Designing a minibinder against sarcosine oxidase subunit gamma

An arginine, the second of an adjacent pair in a loop, is the most distinctive residue of this site on sarcosine oxidase subunit gamma from Nocardioidaceae. Its side chain offers a partner both a positive charge and a long nonpolar stem.

Target sequence: MTADVLALRRSPLHGTGFGLAAPGLTMAEEPFRSLVEVRSPAAPAGELVWRLGPDWWLVDGPPAPVVALEVPLAGELRAAGGVATDVSAHRTTLVLTGPHAATLIAHGCPIDLSIVPVGGCVQGTLAGAQVALGRTGPDSLRVYVRAAFARHLATWLSDAATPYVE

Starting binder, 78 residues: HETDEEFLYRLRNRVALIAQKSGDPNAEEKVKRIFKALDDPSSEEMEEEAIRVLEEFGSSEEIERLKKEVREYFKRFR

Every structure and outcome here reflects a computed view of the interface, and none is a laboratory measurement. The binder's first helix initially spans the site from target Arg146 to target Leu6, while its second helix covers target Leu8. Each mutant is made from, and compared with, the best design so far, called the working design.

It seems that the mutant combining Arg10Trp and Ala16Met binds less strongly in prediction than the starting design. On the first helix, binder Arg10 originally rests on target Ala89, and binder Ala16 fits against target Leu6 and Arg9. The mutant cannot be placed reliably. Added bulk may be the trouble, but neither mutation can be singled out.

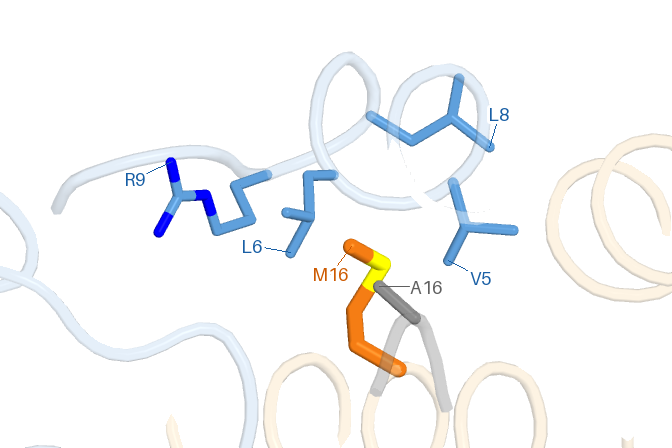
Ala16Met beside target Val5, Leu6, Leu8 and Arg9, with the old side chain gray, the new one orange and the target's residues blue. Dashes in these pictures mark polar contacts in a single prediction; the text counts only contacts that most of the models share.

With Glu6His, the binder's predicted hold on the target loosens. Glu6, early in the first helix, forms a salt bridge with target Arg146, touches target Ala147 and Ala148, and hydrogen-bonds to the latter's backbone. The histidine mutant has no dependable bound arrangement, so its contacts cannot tell us why it suffers.

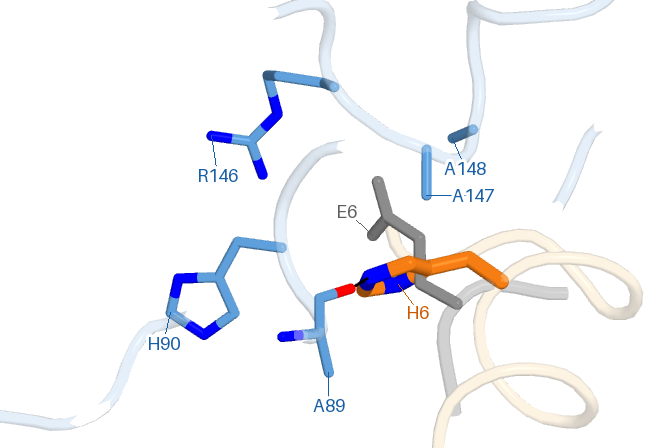
Glu6His with target Arg146, Ala147 and Ala148.

Modelled binding after Glu6Ile is on par with that of the working design, which keeps its glutamate. Isoleucine gives up the salt bridge and hydrogen bond and settles against target Ala89, while binder Tyr9 gains contact with target Arg10. Nonpolar packing may compensate, so loss of charge alone does not account for the histidine result.

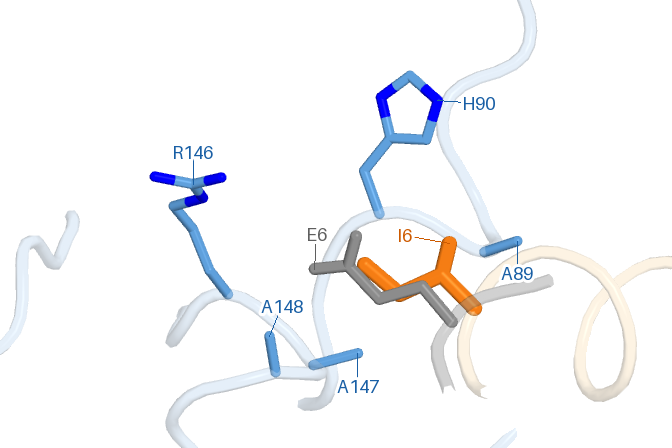
Glu6Ile with target Ala89, His90 and Arg146.

Here's the takeaway for Ala16Gly: predicted binding holds steady. Alanine nestles against target Leu6 and Arg9, whereas glycine only grazes these and target Val5. The methyl group apparently contributes little at this stage. Without a gain, the mutation is not carried forward.

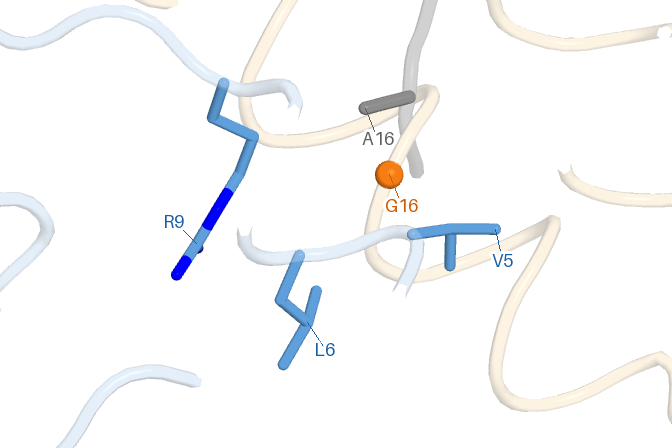
Ala16Gly near target Val5, Leu6 and Arg9.

With Asp24Asn and Glu28Val in place, the target is expected to be engaged better than by the working design. Binder position 24, in a loop, goes from no lasting contact to a faint brush with target Thr2. On the second helix, Glu28 only skims target Met1, Val5 and Leu8, but valine sits firmly against the last two. A nonpolar side chain plausibly suits this greasy patch, though its effect is not isolated. Both mutations are kept.

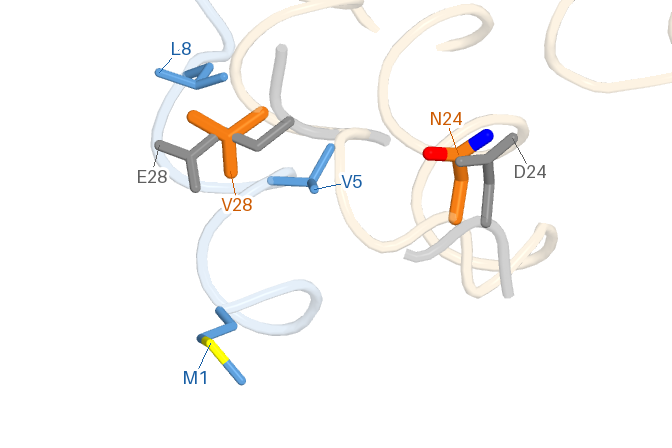
Glu28Val and Asp24Asn with target Met1, Val5 and Leu8.

The mutant carrying Arg12Asp, Leu17Phe and Gln20Lys seems, as modelled, to bind more strongly than the working design. All three lie on the first helix. Binder Arg12 holds a positive charge near target Arg10, and aspartate replaces that likely repulsion with a salt bridge and a hydrogen bond to the arginine's backbone. Phe17 retains leucine's contacts with target Leu6 and Pro65 and adds target Ala64. Lys20 stays against target Leu6, touches target Val5 and pairs with target Asp4. Any of these could contribute, and all three join the working design.

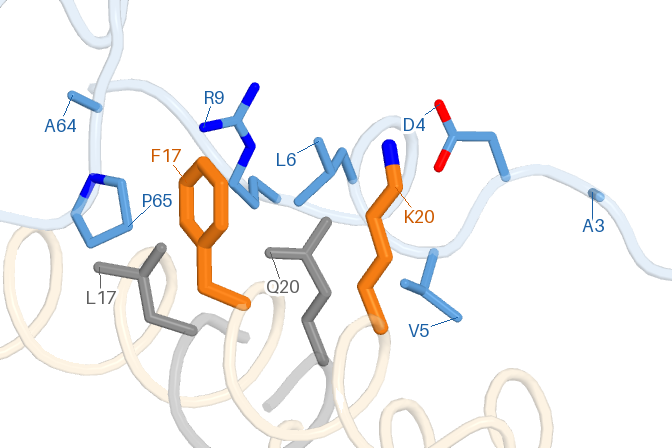
Gln20Lys and Leu17Phe among target Asp4, Val5, Leu6, Ala64 and Pro65.

With Lys20Ser and Phe35Glu, the computed hold loosens. Serine touches target Thr2, Val5 and Leu6 but cannot form the salt bridge to target Asp4. On the second helix, Glu35 gains a salt bridge to target Arg10 but loses the ring's contacts with target Leu8 and Arg9. Binder Asp12 also loses its hydrogen bond to the target backbone. The new charge pair apparently does not repay these losses.

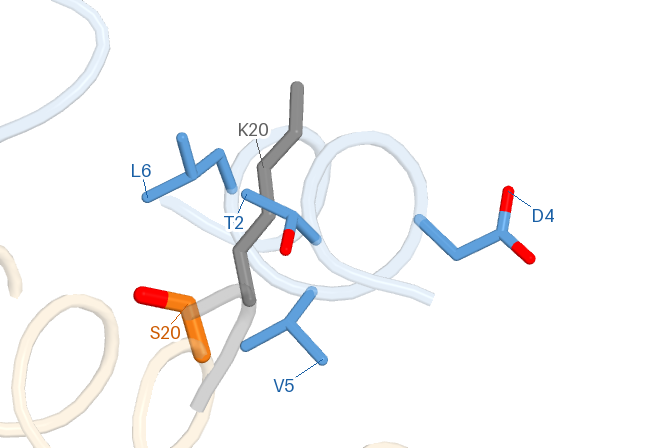
Lys20Ser beside target Thr2, Asp4, Val5 and Leu6.

Predicted binding after Phe35His is better than that of the working design. Histidine keeps a ring against target Leu8 and Arg10 and releases target Arg9, against which binder Asp12 now packs in place of binder Asn13. A smaller, more polar ring may suit these charged neighbors, although the contacts offer no clear explanation. His35 is carried forward.

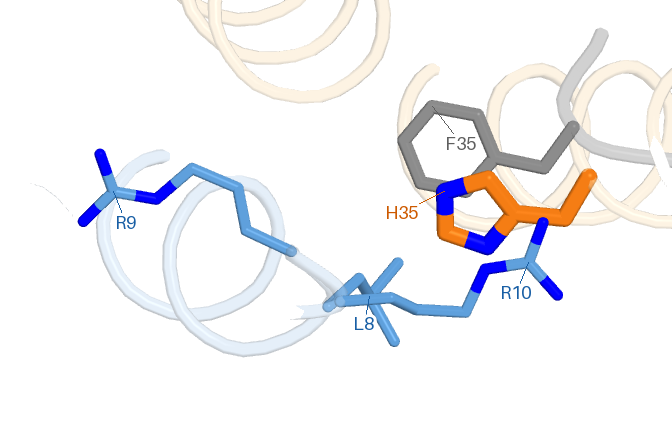
Phe35His beside target Leu8, Arg9 and Arg10.

The takeaway for Asp12Glu with Ala19Leu is that modelled binding improves. Asp12 by now touches target Arg9 and Arg10 and bonds to the latter's backbone, but shows no salt bridge. Glutamate, one methylene longer, keeps those contacts, restores the bridge and reaches target Phe32. Further along the first helix, Ala19 grazes target Val5, while leucine finds no steady partner. The contacts point toward glutamate's reach, without proving it responsible. Both mutations stay.

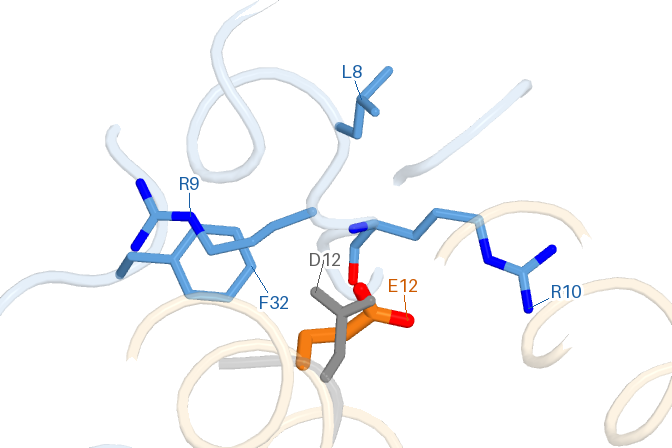
Asp12Glu with target Arg9, Arg10 and Phe32.

With Ala27Ile in place, predicted engagement is far worse than by the working design. This second-helix residue goes from scarcely meeting target Val5 to lying against it. Binder Lys20 and His35 gain contacts too, but binder Glu12 loses target Arg9 and Phe32. The branched side chain may shift how the binder sits, a reminder that added contact need not help.

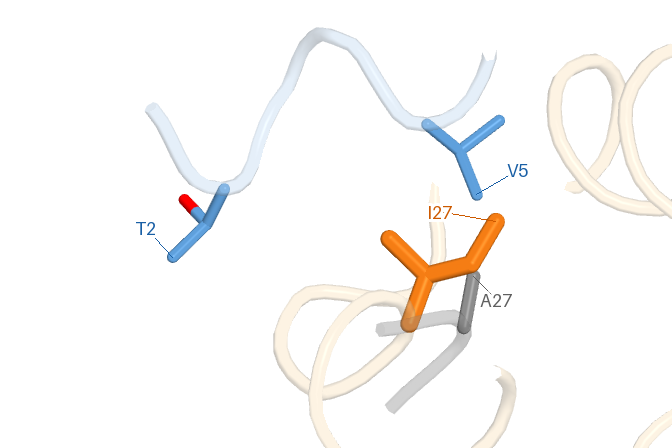
Ala27Ile near target Thr2 and Val5.

It seems from the prediction that the Glu12Gln mutant binds less strongly than the working design. Glutamine has nearly glutamate's shape but no charge. It still leans on target Arg10, yet the salt bridge, the backbone hydrogen bond and the contacts with target Arg9 and Phe32 disappear. This single mutation is the cleanest evidence that negative charge matters here.

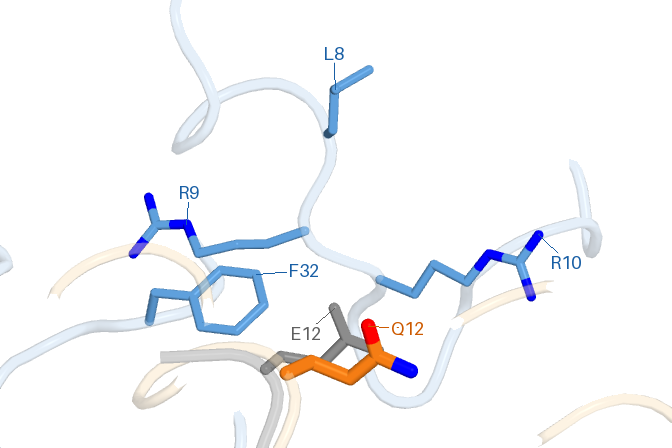
Glu12Gln with target Arg9, Arg10 and Phe32.

With Tyr9Asp and Val28Tyr, the modelled hold loosens greatly. Binder Tyr9, on the first helix, normally lies among target Ser11, Pro12, Phe32, Ala89 and Thr92 and hydrogen-bonds to the backbone of that phenylalanine. Binder Val28 meets target Ala3 and Leu8. No trustworthy placement emerges for the mutant. Aspartate may leave the ring's niche unfilled, tyrosine may crowd position 28, or both.

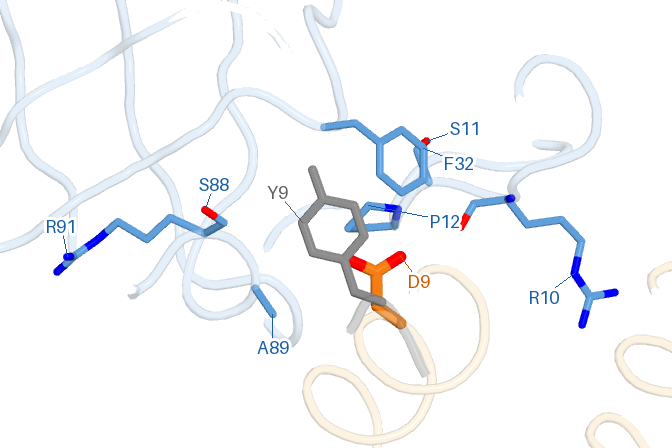
Tyr9Asp, overlaid on the earlier design's pose, with target Ser11, Pro12, Phe32 and Ala89.

Computed binding after Arg10Ala and Phe17Tyr is worse than that of the working design. Shortening binder Arg10 leaves only a trace of its contact with target Ala89. Tyrosine meets target Leu6, Ala64 and Pro65 as phenylalanine does, but brings a hydroxyl to a nonpolar patch. Binder Glu12 also loses its backbone hydrogen bond and its contacts with target Arg9 and Phe32. Either mutation could be responsible.

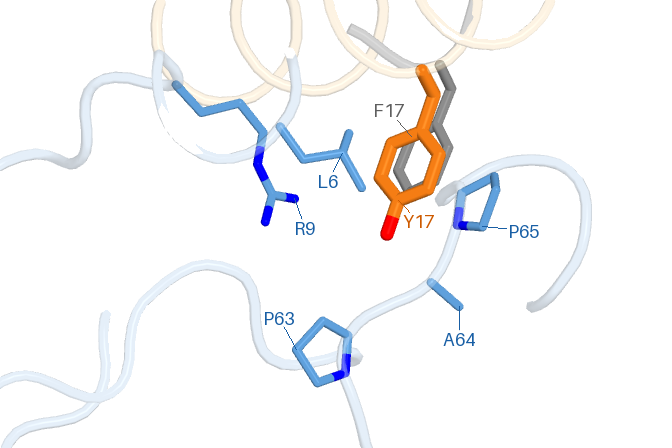
Phe17Tyr beside target Leu6, Ala64 and Pro65.

Here's the takeaway for Asn13Tyr, Phe17Tyr and Val28Asp: predicted binding deteriorates sharply. In the working design, first-helix Asn13 hydrogen-bonds to target Arg9 and touches target Phe32, while Phe17 and Val28 cover nonpolar target residues. The mutant's position on the target is uncertain, so crowding at 13, a hydroxyl at 17 and a charge at 28 all remain possible causes.

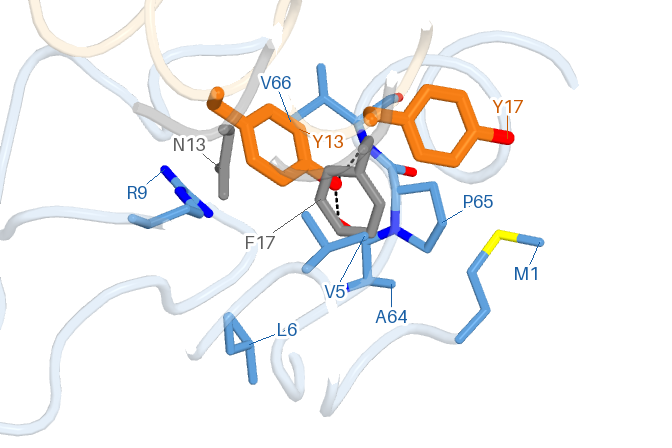
Asn13Tyr and Phe17Tyr with target Leu6, Arg9, Ala64 and Pro65.

With Arg10His and Glu12Met in place, the target is expected to be engaged far worse than by the working design. Histidine preserves the contact with target Ala89. Methionine merely rests on target Arg10, without glutamate's polar bonds or its reach to target Arg9 and Phe32. Binder His35 also leaves target Arg10, and binder Tyr9 leaves target Thr92. The missing charge fits the glutamine result, though histidine may share the blame.

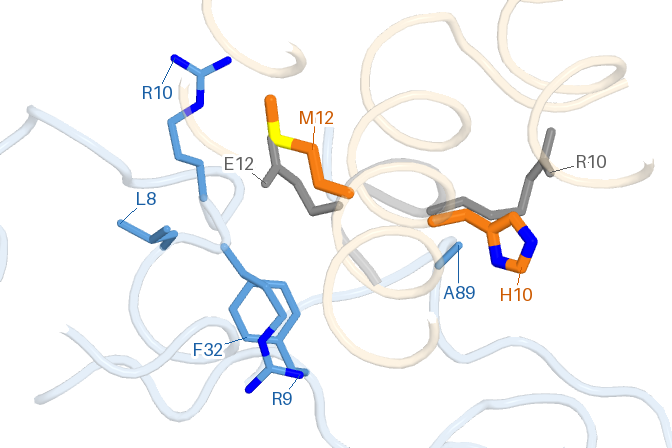
Glu12Met and Arg10His with target Arg9, Arg10, Phe32 and Ala89.

The mutant with Glu6Ile and Phe17Gly seems, as computed, to bind far less strongly than the working design. Isoleucine keeps a contact with target His90 and trades the salt bridge to target Arg146 for contact with target Ala89. Glycine abandons target Ala64 and Pro65 and hardly reaches target Leu6. Since Glu6Ile alone is neutral in the starting design, the missing ring is the likelier cause, and glycine may also weaken the helix.

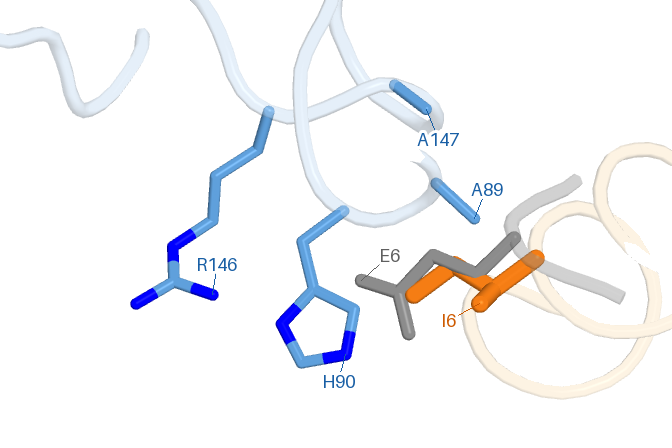
Glu6Ile near target Ala89, His90, Arg146 and Ala147.

With Glu12Ile and Asn13Gln, the predicted hold becomes much looser. Isoleucine lies against target Arg9 and Arg10 but loses glutamate's salt bridge, backbone hydrogen bond and contact with target Phe32. Glutamine still touches that phenylalanine but lacks asparagine's hydrogen bond to target Arg9. Packing alone appears to be a poor substitute for polar bonds to this loop.

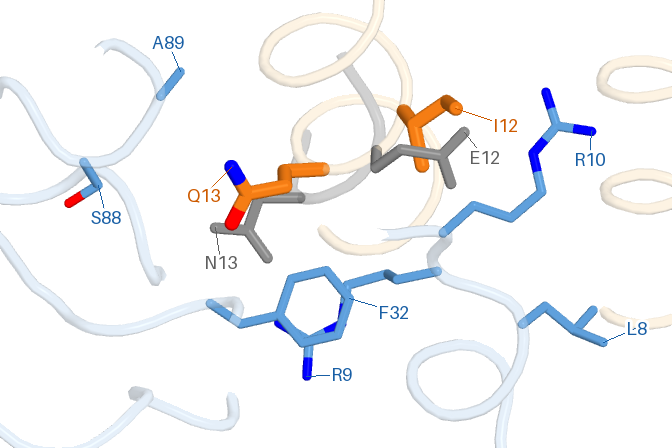
Glu12Ile and Asn13Gln with target Arg9, Arg10 and Phe32.

The best design overall carries Arg12Glu (by way of aspartate), Leu17Phe, Ala19Leu, Gln20Lys, Asp24Asn, Glu28Val and Phe35His. It is predicted to bind far better than the start, and its interface is modelled with confidence.

Final sequence: HETDEEFLYRLENRVAFILKKSGNPNAVEKVKRIHKALDDPSSEEMEEEAIRVLEEFGSSEEIERLKKEVREYFKRFR

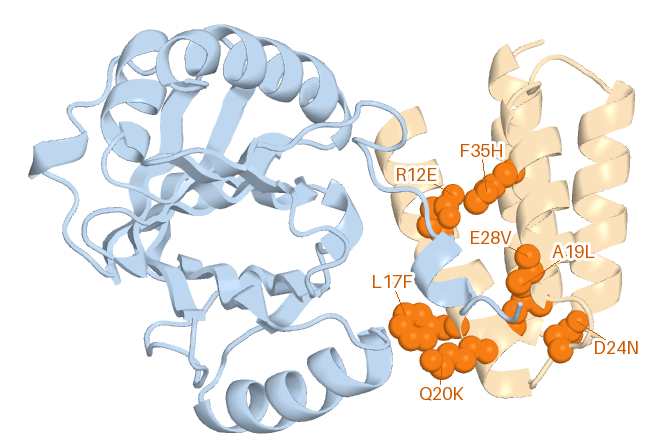
The whole final complex, with the target pale blue, the binder pale orange and side chains that differ from the start as orange spheres.

What, then, does this target want? The predictions favor a binder organized around target Arg10, with glutamate at binder position 12 meeting both its charge and its backbone, histidine at 35 alongside, and binder Asp39 in a further salt bridge. They also favor nonpolar cover, with phenylalanine at 17 over target Leu6, Ala64 and Pro65, and valine at 28 against target Leu8. The favored design keeps Tyr9 beside target Phe32, Asn13 bonded to target Arg9 and Lys20 paired with target Asp4. Support for positions 9, 13, 17, 20 and 28 comes only from combined mutations, and Asp39 is untested.

In the starting design, position 6 tolerates isoleucine but not histidine, and position 16 tolerates glycine. The predictions argue against an uncharged residue at 12 or isoleucine's bulk at 27 and, less directly, against a positive charge at 12 or removing the rings at 9 and 17.